A binder for this site must cover the face of a beta sheet, where leucine, valine and phenylalanine side chains offer much nonpolar surface and few hydrogen bonds to fix a partner's orientation. The target is a JmjC domain-containing protein from flowering plants (Mesangiospermae), possibly one domain of it, and the binder is an 85-residue minibinder. Every structure and binding outcome described here is a computational prediction, not a measurement.

Target sequence: MWSSDSANMTYLAQHPLFDQIKELHEDIAIPEYCCAGGGELQSLNAWFGPQGTVTPLHHDPHHNLFAQVLGRKYFRLYPSSVSGDLYPHTETMLSNTSQVDLDNIDEKEFPRTQDIEFMDGILEEGDLLYIPPKWWHYVRSLSISFSVSFWWRTHLASGSS

Starting binder: GVEEMDLRAPRDPENERRALKGLRKVAGFLARFMAAAYLDPGDPDYEVVVTYSAEEIPPEDGDPDAVVFRATYDVEIVPRKKKSQ

This is the structural model for those sequences.
């Protein structure tokens, strides 16, 4: 169904707001090659759900720009360099997921996890969070929430020499 | 290019309004993402244009308490045009 309302929803983005969002993740920068080589958007993934929804600690192989569209979410990030201290499942199909329940850490079974440095915060409506490939993240909805993930990869990653 | 997204929401007026509001806002985030990913920040000759539409479709599982919105986003990187060409 086409309507004239679509003409009113045109957006012009001449000056991206990444500099403002960049302050939330000063240690994380989009690689220069991604911008210069033209990354390819792989998917849009949306989440709309109630307060209390948890995405357990895991990582993905994509660049991920996580947009908090409505509501509030808590996040926690761990760099990929500490993966061994997060006790990934040993089964291949679950290896991107940690055995650790961050809401109830079993210190006897997973002793190294509580000593690892992490980044955390609250995403407010309108915020963007950049999650690099293979970084671990945990997300909890603090209210009814609408979020969108933008997954992409660079063409340089797919090229041969 | 064209991006498509289906969003399942509870069937009630307040949550339907929230879901549709969210889908409209995605167009703005998508425009900013595409500009950051594909435009040279020192080159003002190009801009990102996003248009979108949304339609209600029935859920595949037939759940009477759910509604699905199909949003379509048409994303173009275009030269910034002057009045005369």
């Amino acid at each position: 169904m086409w309507s004239s309302d679509s003409a009113n929803m045109t957006y012009l983005a001449q000056h991206p707001l990444f500099d403002q969002i960049k302050e939330l993740h000063e240690d994380i920068a989009i690689p220069e090659y991604c911008c210069a080589g033209g990354g390819e958007l792989q998917s849009l993934n949306a989440w709309f759900g109630p307060q209390g929804t948890v995405t357990p600690l895991h990582h993905d192989p994509h660049h991920n720009l996580f947009a908090q569209v409505l509501g509030r979410k808590y996040f926690r990030l761990y760099p990929s360099s500490v993966s061994g201290d997060l006790y990934p499942h040993t089964e291949t199909m679950l290896s991107n997921t940690s055995q650790v329940d961050l809401d109830n850490i079993d210190e006897k079974e997973f002793p190294r996890t509580q000593d690892i440095e992490f980044m955390d915060g609250i995403l407010e409506e309108g915020d963007l969070l950049y999650i690099p490939p293979k970084w671990w993240h945990y997300v909890r909805s603090l209210s009814i929430s609408f979020s969108v993930s933008f997954w992409w990869r660079t063409h340089l990653a797919s090229g041969s020499s | 290019g064209v991006e498509e997204m289906d969003l399942r929401a509870p069937r009630d007026p307040e949550n339907e309004r929230r879901a549709l509001k969210g889908l409209r806002k995605v167009a703005g985030f998508l425009a900013r993402f595409m500009a950051a990913a594909y435009l040279d920040p020192g080159d003002p000759d190009y801009e990102v244009v996003v248009t979108y539409s949304a339609e209600e479709i029935p859920p595949e599982d037939g759940d009477p308490d759910a509604v699905v919105f199909r949003a379509t986003y048409d994303v173009e990187i275009v030269p910034r045009k002057k009045k005369s060409q």

Each step alters the best design so far, called the incumbent, and is compared with it.

Step 1 is L23G, in the binder's first helix, where the leucine rests against target F146. For the binder in complex with the target, this is predicted to be a strongly affinity-reducing change. No reliable bound arrangement emerges. Glycine probably costs both the cover over F146 and some helix stability, and the starting design stays.

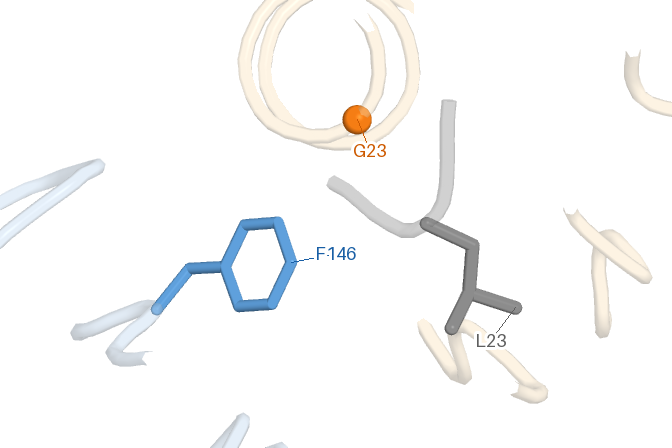
Binder change L23G beside target F146, with the old side chain in gray, the new in orange and target residues in blue. These views use one predicted model apiece and draw its polar contacts as dashes; some don't hold up in repeat predictions, and the text doesn't count them.

Step 2, V26Y, replaces a helix valine that meets target F146 and V148. Its predicted effect on binding is a probable impairment. The variant cannot be placed with confidence, so the reason is an inference: a tyrosine ring may be too large for the space between helix and sheet.

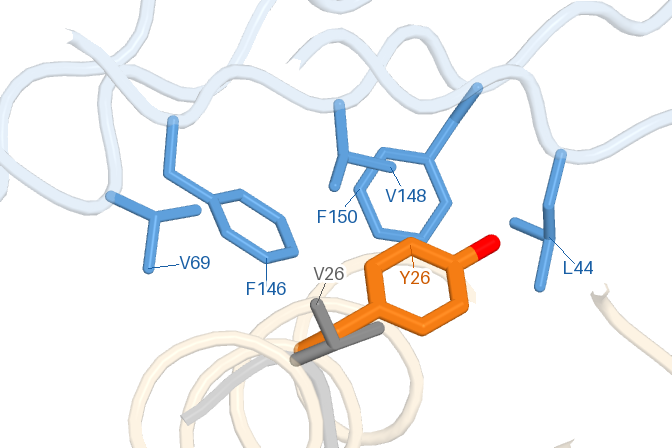
Binder change V26Y among target L44, V69, F146, V148 and F150.

Step 3 is A27L, at the next helix position, where alanine lies against target Y11. What A27L produces, in the prediction, is much weaker binding. There is no dependable complex to inspect, but leucine may crowd a spot with room for only a methyl group.

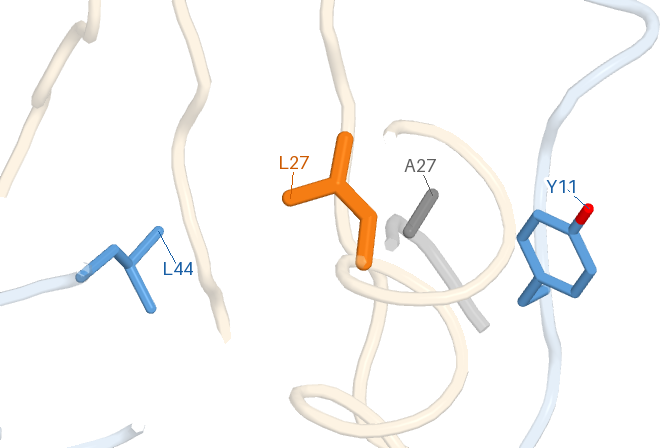
Binder change A27L near target Y11 and L44.

Step 4 pairs N15V with Y38N, at opposite ends of the helix. Binder N15 touches target F48, and binder Y38 makes a hydrogen bond to the backbone of target G39. If both are introduced, the computed verdict for binding is severe impairment. The variant's placement is uncertain. Asparagine may be too short to reach that backbone, and valine may suit the start of the helix poorly, but their effects cannot be separated.

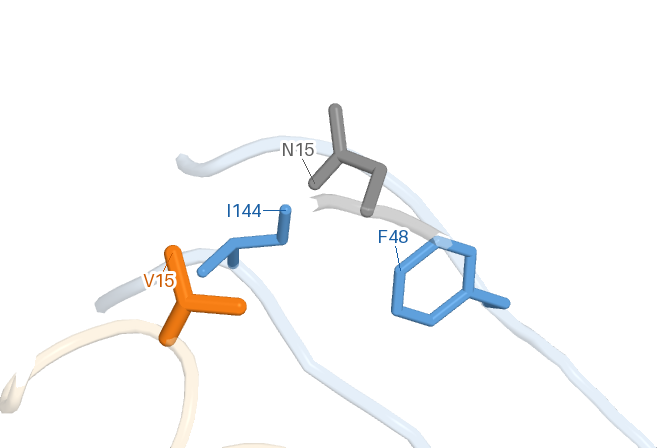
Binder change N15V near target F48 and I144.

Step 5 combines R18L in the helix with Y52W in the second strand. The arginine lies on target F48 and the tyrosine on target M9. In the modelled complex, the pair is sharply affinity-reducing. With no trustworthy bound structure, contacts cannot say which change is responsible, and the starting design remains the incumbent.

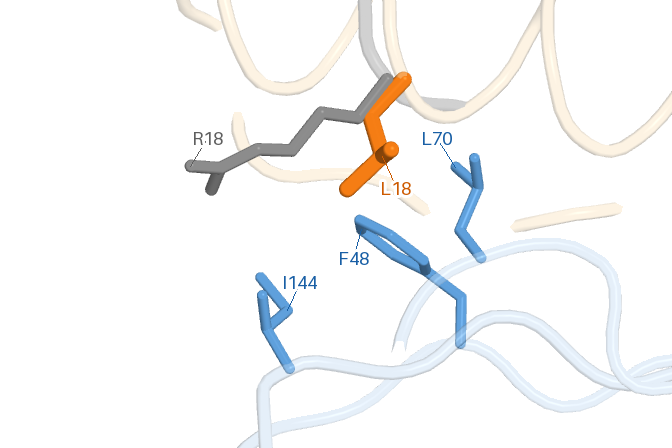
Binder change R18L near target F48, L70 and I144.

Step 6 changes that arginine alone, as R18F, again at the contact with target F48. The prediction for R18F on the target: probable improvement, and a large one. The new ring keeps F48 and reaches target L70, I144 and S145. Binder P10 and N15 lose touch with F48, and the salt bridge from binder K25 to target E125 disappears. A broad, rigid ring spanning this mostly nonpolar patch apparently outweighs those losses. This variant becomes the incumbent.

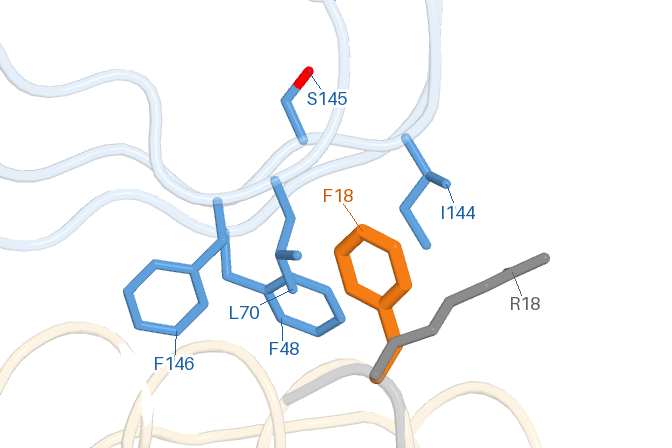
Binder change R18F among target F48, L70, I144, S145 and F146.

Step 7 makes two helix changes, F29Y and A36L. Binder F29 covers target A67, V69, G126, L128 and F150, while binder A36 touches target L17. What the pair produces is essentially unaltered predicted binding. Tyrosine keeps the old ring's partners except G126, leucine adds target F18, and binder R24 gains a salt bridge to target D5. Both changes may be tolerated, or their effects may cancel; added contacts need not mean a better design. Neither is carried forward from this step.

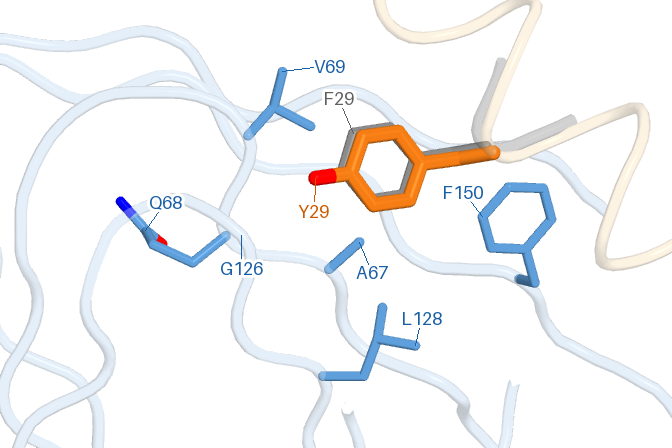
Binder change F29Y among target A67, V69, G126, L128 and F150.

Step 8 is A9K, in the first strand, where alanine sits against target F48. If A9K is introduced, the expected verdict for binding is a large impairment. No convincing docked arrangement results. A long, charged side chain plausibly fits badly where a methyl group meets an aromatic ring.

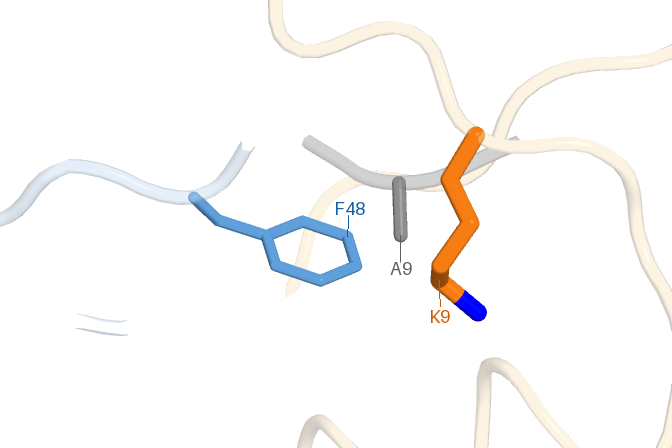
Binder change A9K beside target F48.

Step 9 joins L7V in the first strand to L23I in the helix. Both leucines touch target F146, and binder L7 also touches target F48. For the binder on its target, the pair is predicted to be affinity-enhancing. Both new residues retain F146, although valine gives up F48. Nearby, binder M5 gains target F146 and V148, and binder E3 gains target L44. The helix loses some contacts, including a hydrogen bond from binder R32 to target Q20. The reshaped side chains may let the strand settle closer to the sheet, though neither can be credited alone. Both enter the incumbent.

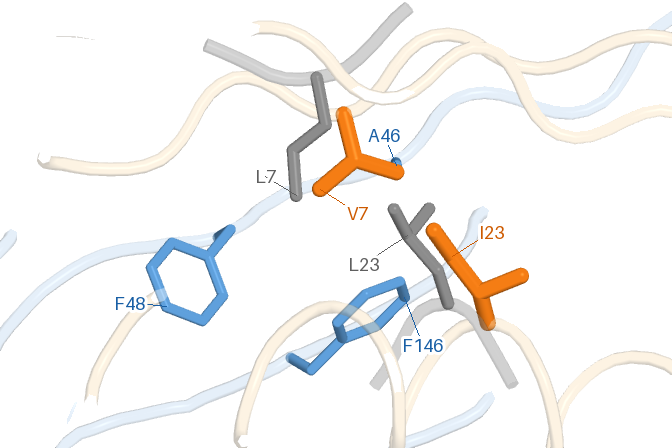
Binder changes L7V and L23I near target A46, F48 and F146.

Step 10 brings I23F and Y73M. The isoleucine meets target F146, and the tyrosine, in the third strand, meets target L44. The modelled result for this pair is a probable impairment, by a wide margin. Phenylalanine still touches F146, but methionine finds no lasting partner, the binder shifts, and its P10 and A19 leave target F48. Extra bulk at position 23, loss of the ring at 73, or both could be the cause.

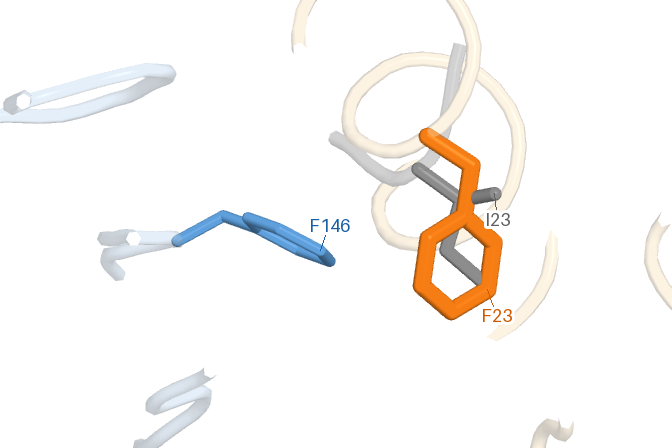
Binder change I23F beside target F146.

Step 11 is K25Q with F33Y, both in the helix. The lysine lies along target V69 and L70, and the phenylalanine sits among target L65, L128, F150 and W152. What these changes produce is weaker computed binding. Glutamine keeps only V69, while tyrosine touches target L17 and L65 and loses the ring's other partners. Its hydroxyl may be costly to bury among those nonpolar residues, although the shorter side chain at 25 could also contribute.

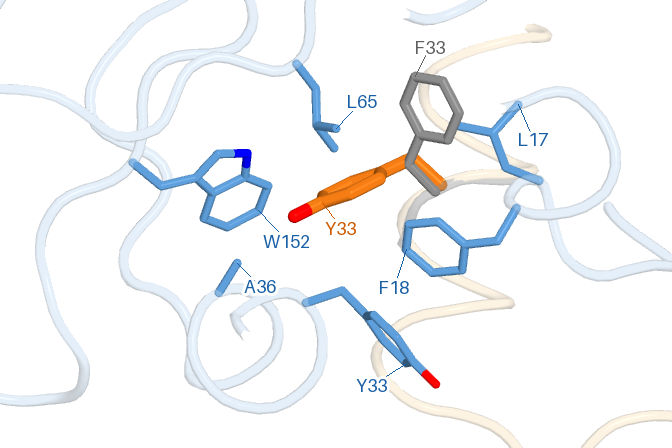
Binder change F33Y near target L17, F18, L65 and W152.

Step 12 introduces M5R and K21R. The strand methionine spans target L44, A46, F146 and V148, and the helix lysine touches target L70. If both are made, the predicted verdict for binding is heavy impairment. Binder R5 touches L44 and hydrogen-bonds to its backbone but abandons the rest of the patch. The binder moves, and its R21 and K25 form salt bridges with target E125. These polar gains, which must compete with water, probably fail to repay the lost nonpolar packing.

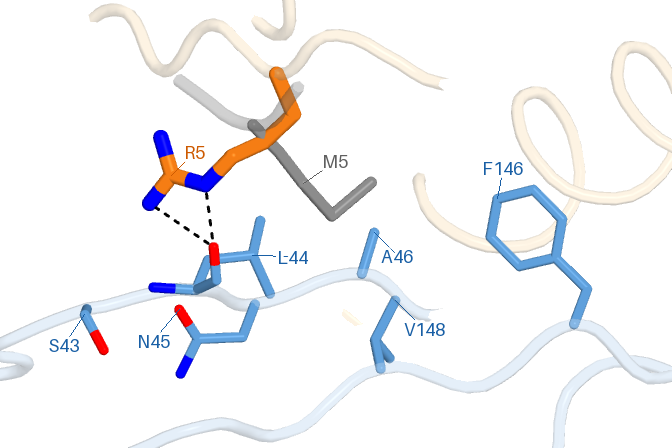
Binder change M5R among target L44, N45, A46, F146 and V148.

Step 13 combines K25N and F29A. Binder K25 contacts target V69 and L70, and binder F29 now covers target A67, V69, G126 and F150. In complex with the target, this variant is expected to have greatly reduced affinity. The binder sits differently, with asparagine retaining only V69 and alanine touching target F18 and F150. Removing the ring likely leaves a broad patch poorly covered, but its share of the loss is not isolated.

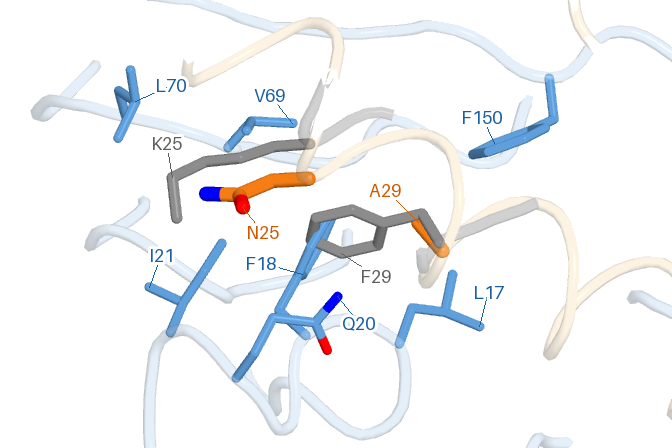
Binder changes F29A and K25N near target F18, V69, L70 and F150.

Step 14 is R8M with A37G. The strand arginine only grazes target F48, and the helix alanine has no consistent target partner. The forecast for this pair on the target: probable impairment. Methionine also grazes F48, glycine brushes target C34 and C35, and binder A19 loses F48. These contacts explain little, though glycine may loosen the helix.

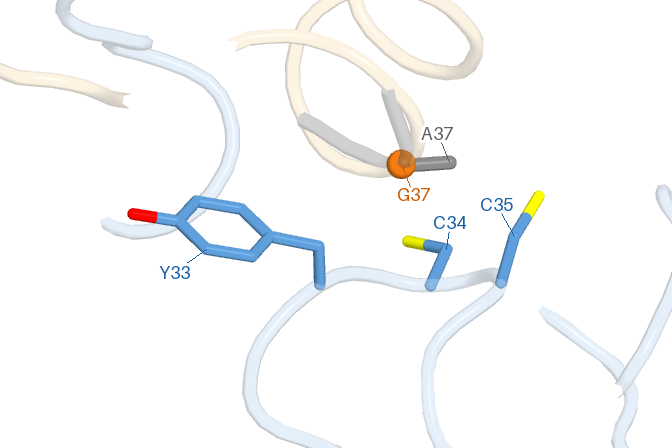
Binder change A37G near target Y33, C34 and C35.

Step 15 changes neighbors in the helix, K21R and G22A. The lysine rests on target L70, while the glycine lightly meets target V69, L70 and F146. What the pair produces is far weaker predicted binding. Arginine keeps L70 and forms a salt bridge with target E125, and alanine presses on L70 and F146. Yet the binder is displaced: its M5 and I23 lose F146, and its P10 loses target F48. The added methyl may act as a wedge, although K21R is never tested alone and could share the blame.

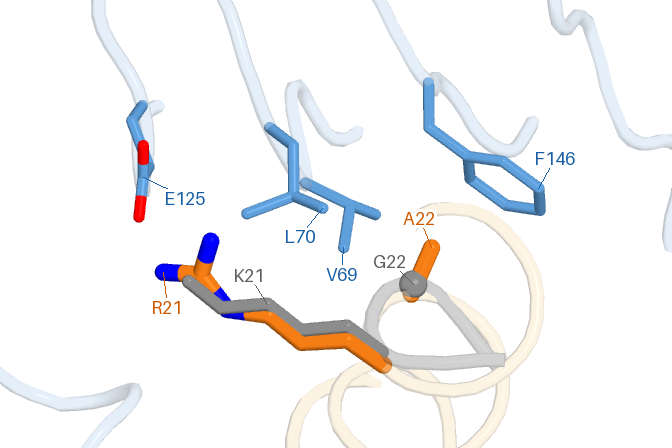
Binder changes G22A and K21R near target V69, L70, E125 and F146.

Step 16 applies V26T and F29Y to the incumbent, which still dates from step 9. Here the valine only skims target L44, V69, F146, V148 and F150, and the phenylalanine covers target A67, V69, G126 and F150. If both are introduced, the computed verdict for binding is improvement. Threonine settles against V148, and tyrosine trades G126 for target L128. Binder L30 gains target L44, and binder F33 gains target C34. Threonine is close to valine in size and may allow a small adjustment of the helix. F29Y also appears in the neutral step 7, but with another partner and background, so the credit belongs to the pair. Both are kept.

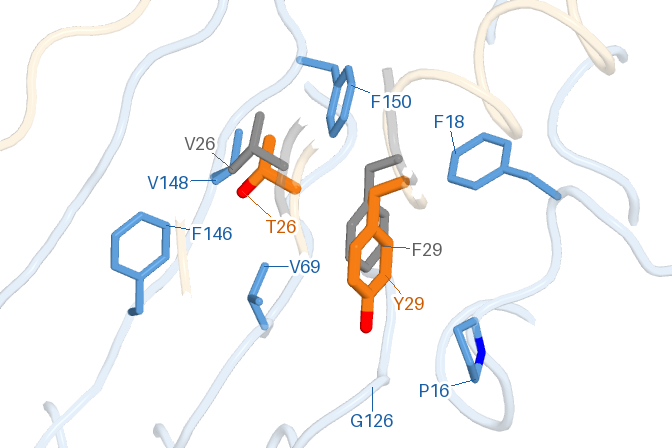
Binder changes F29Y and V26T near target V69, G126, F146, V148 and F150.

The best design overall is this variant, which carries L7V, R18F, L23I, V26T and F29Y and is predicted to bind far better than the start.

Final binder: GVEEMDVRAPRDPENERFALKGIRKTAGYLARFMAAAYLDPGDPDYEVVVTYSAEEIPPEDGDPDAVVFRATYDVEIVPRKKKSQ

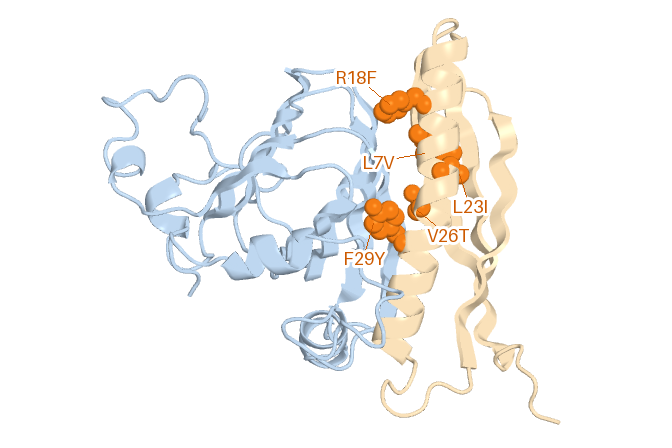
The whole final complex, with the target in pale blue, the binder in pale orange and side chains that differ from the start as orange spheres.

The predictions favor a binder that lays aromatic rings along one face of its helix: phenylalanine at 18 against target F48, L70 and I144, tyrosine or phenylalanine at 29 over target A67, V69 and F150, and phenylalanine at 33 beside target L65, F150 and W152. Between the rings, fit seems to matter more than bulk. The favored binder residues are isoleucine or leucine at 23 on target F146, compact threonine or valine at 26 by target V148, glycine at 22 and alanine at 27. From the binder's strands, methionine at 5, valine at 7, alanine at 9 and tyrosine at 73 complete the cover over target L44, A46, F48 and F146.

Single changes argue against removing the side chain at binder position 23, placing large residues at 26 or 27, and putting lysine at 9. Paired changes suggest, less firmly, avoiding charge at 5, a ring at 23, a hydroxyl at 33 and loss of the ring at 29. Across the series, the predictions favor well-fitted nonpolar packing over salt bridges gained at its expense.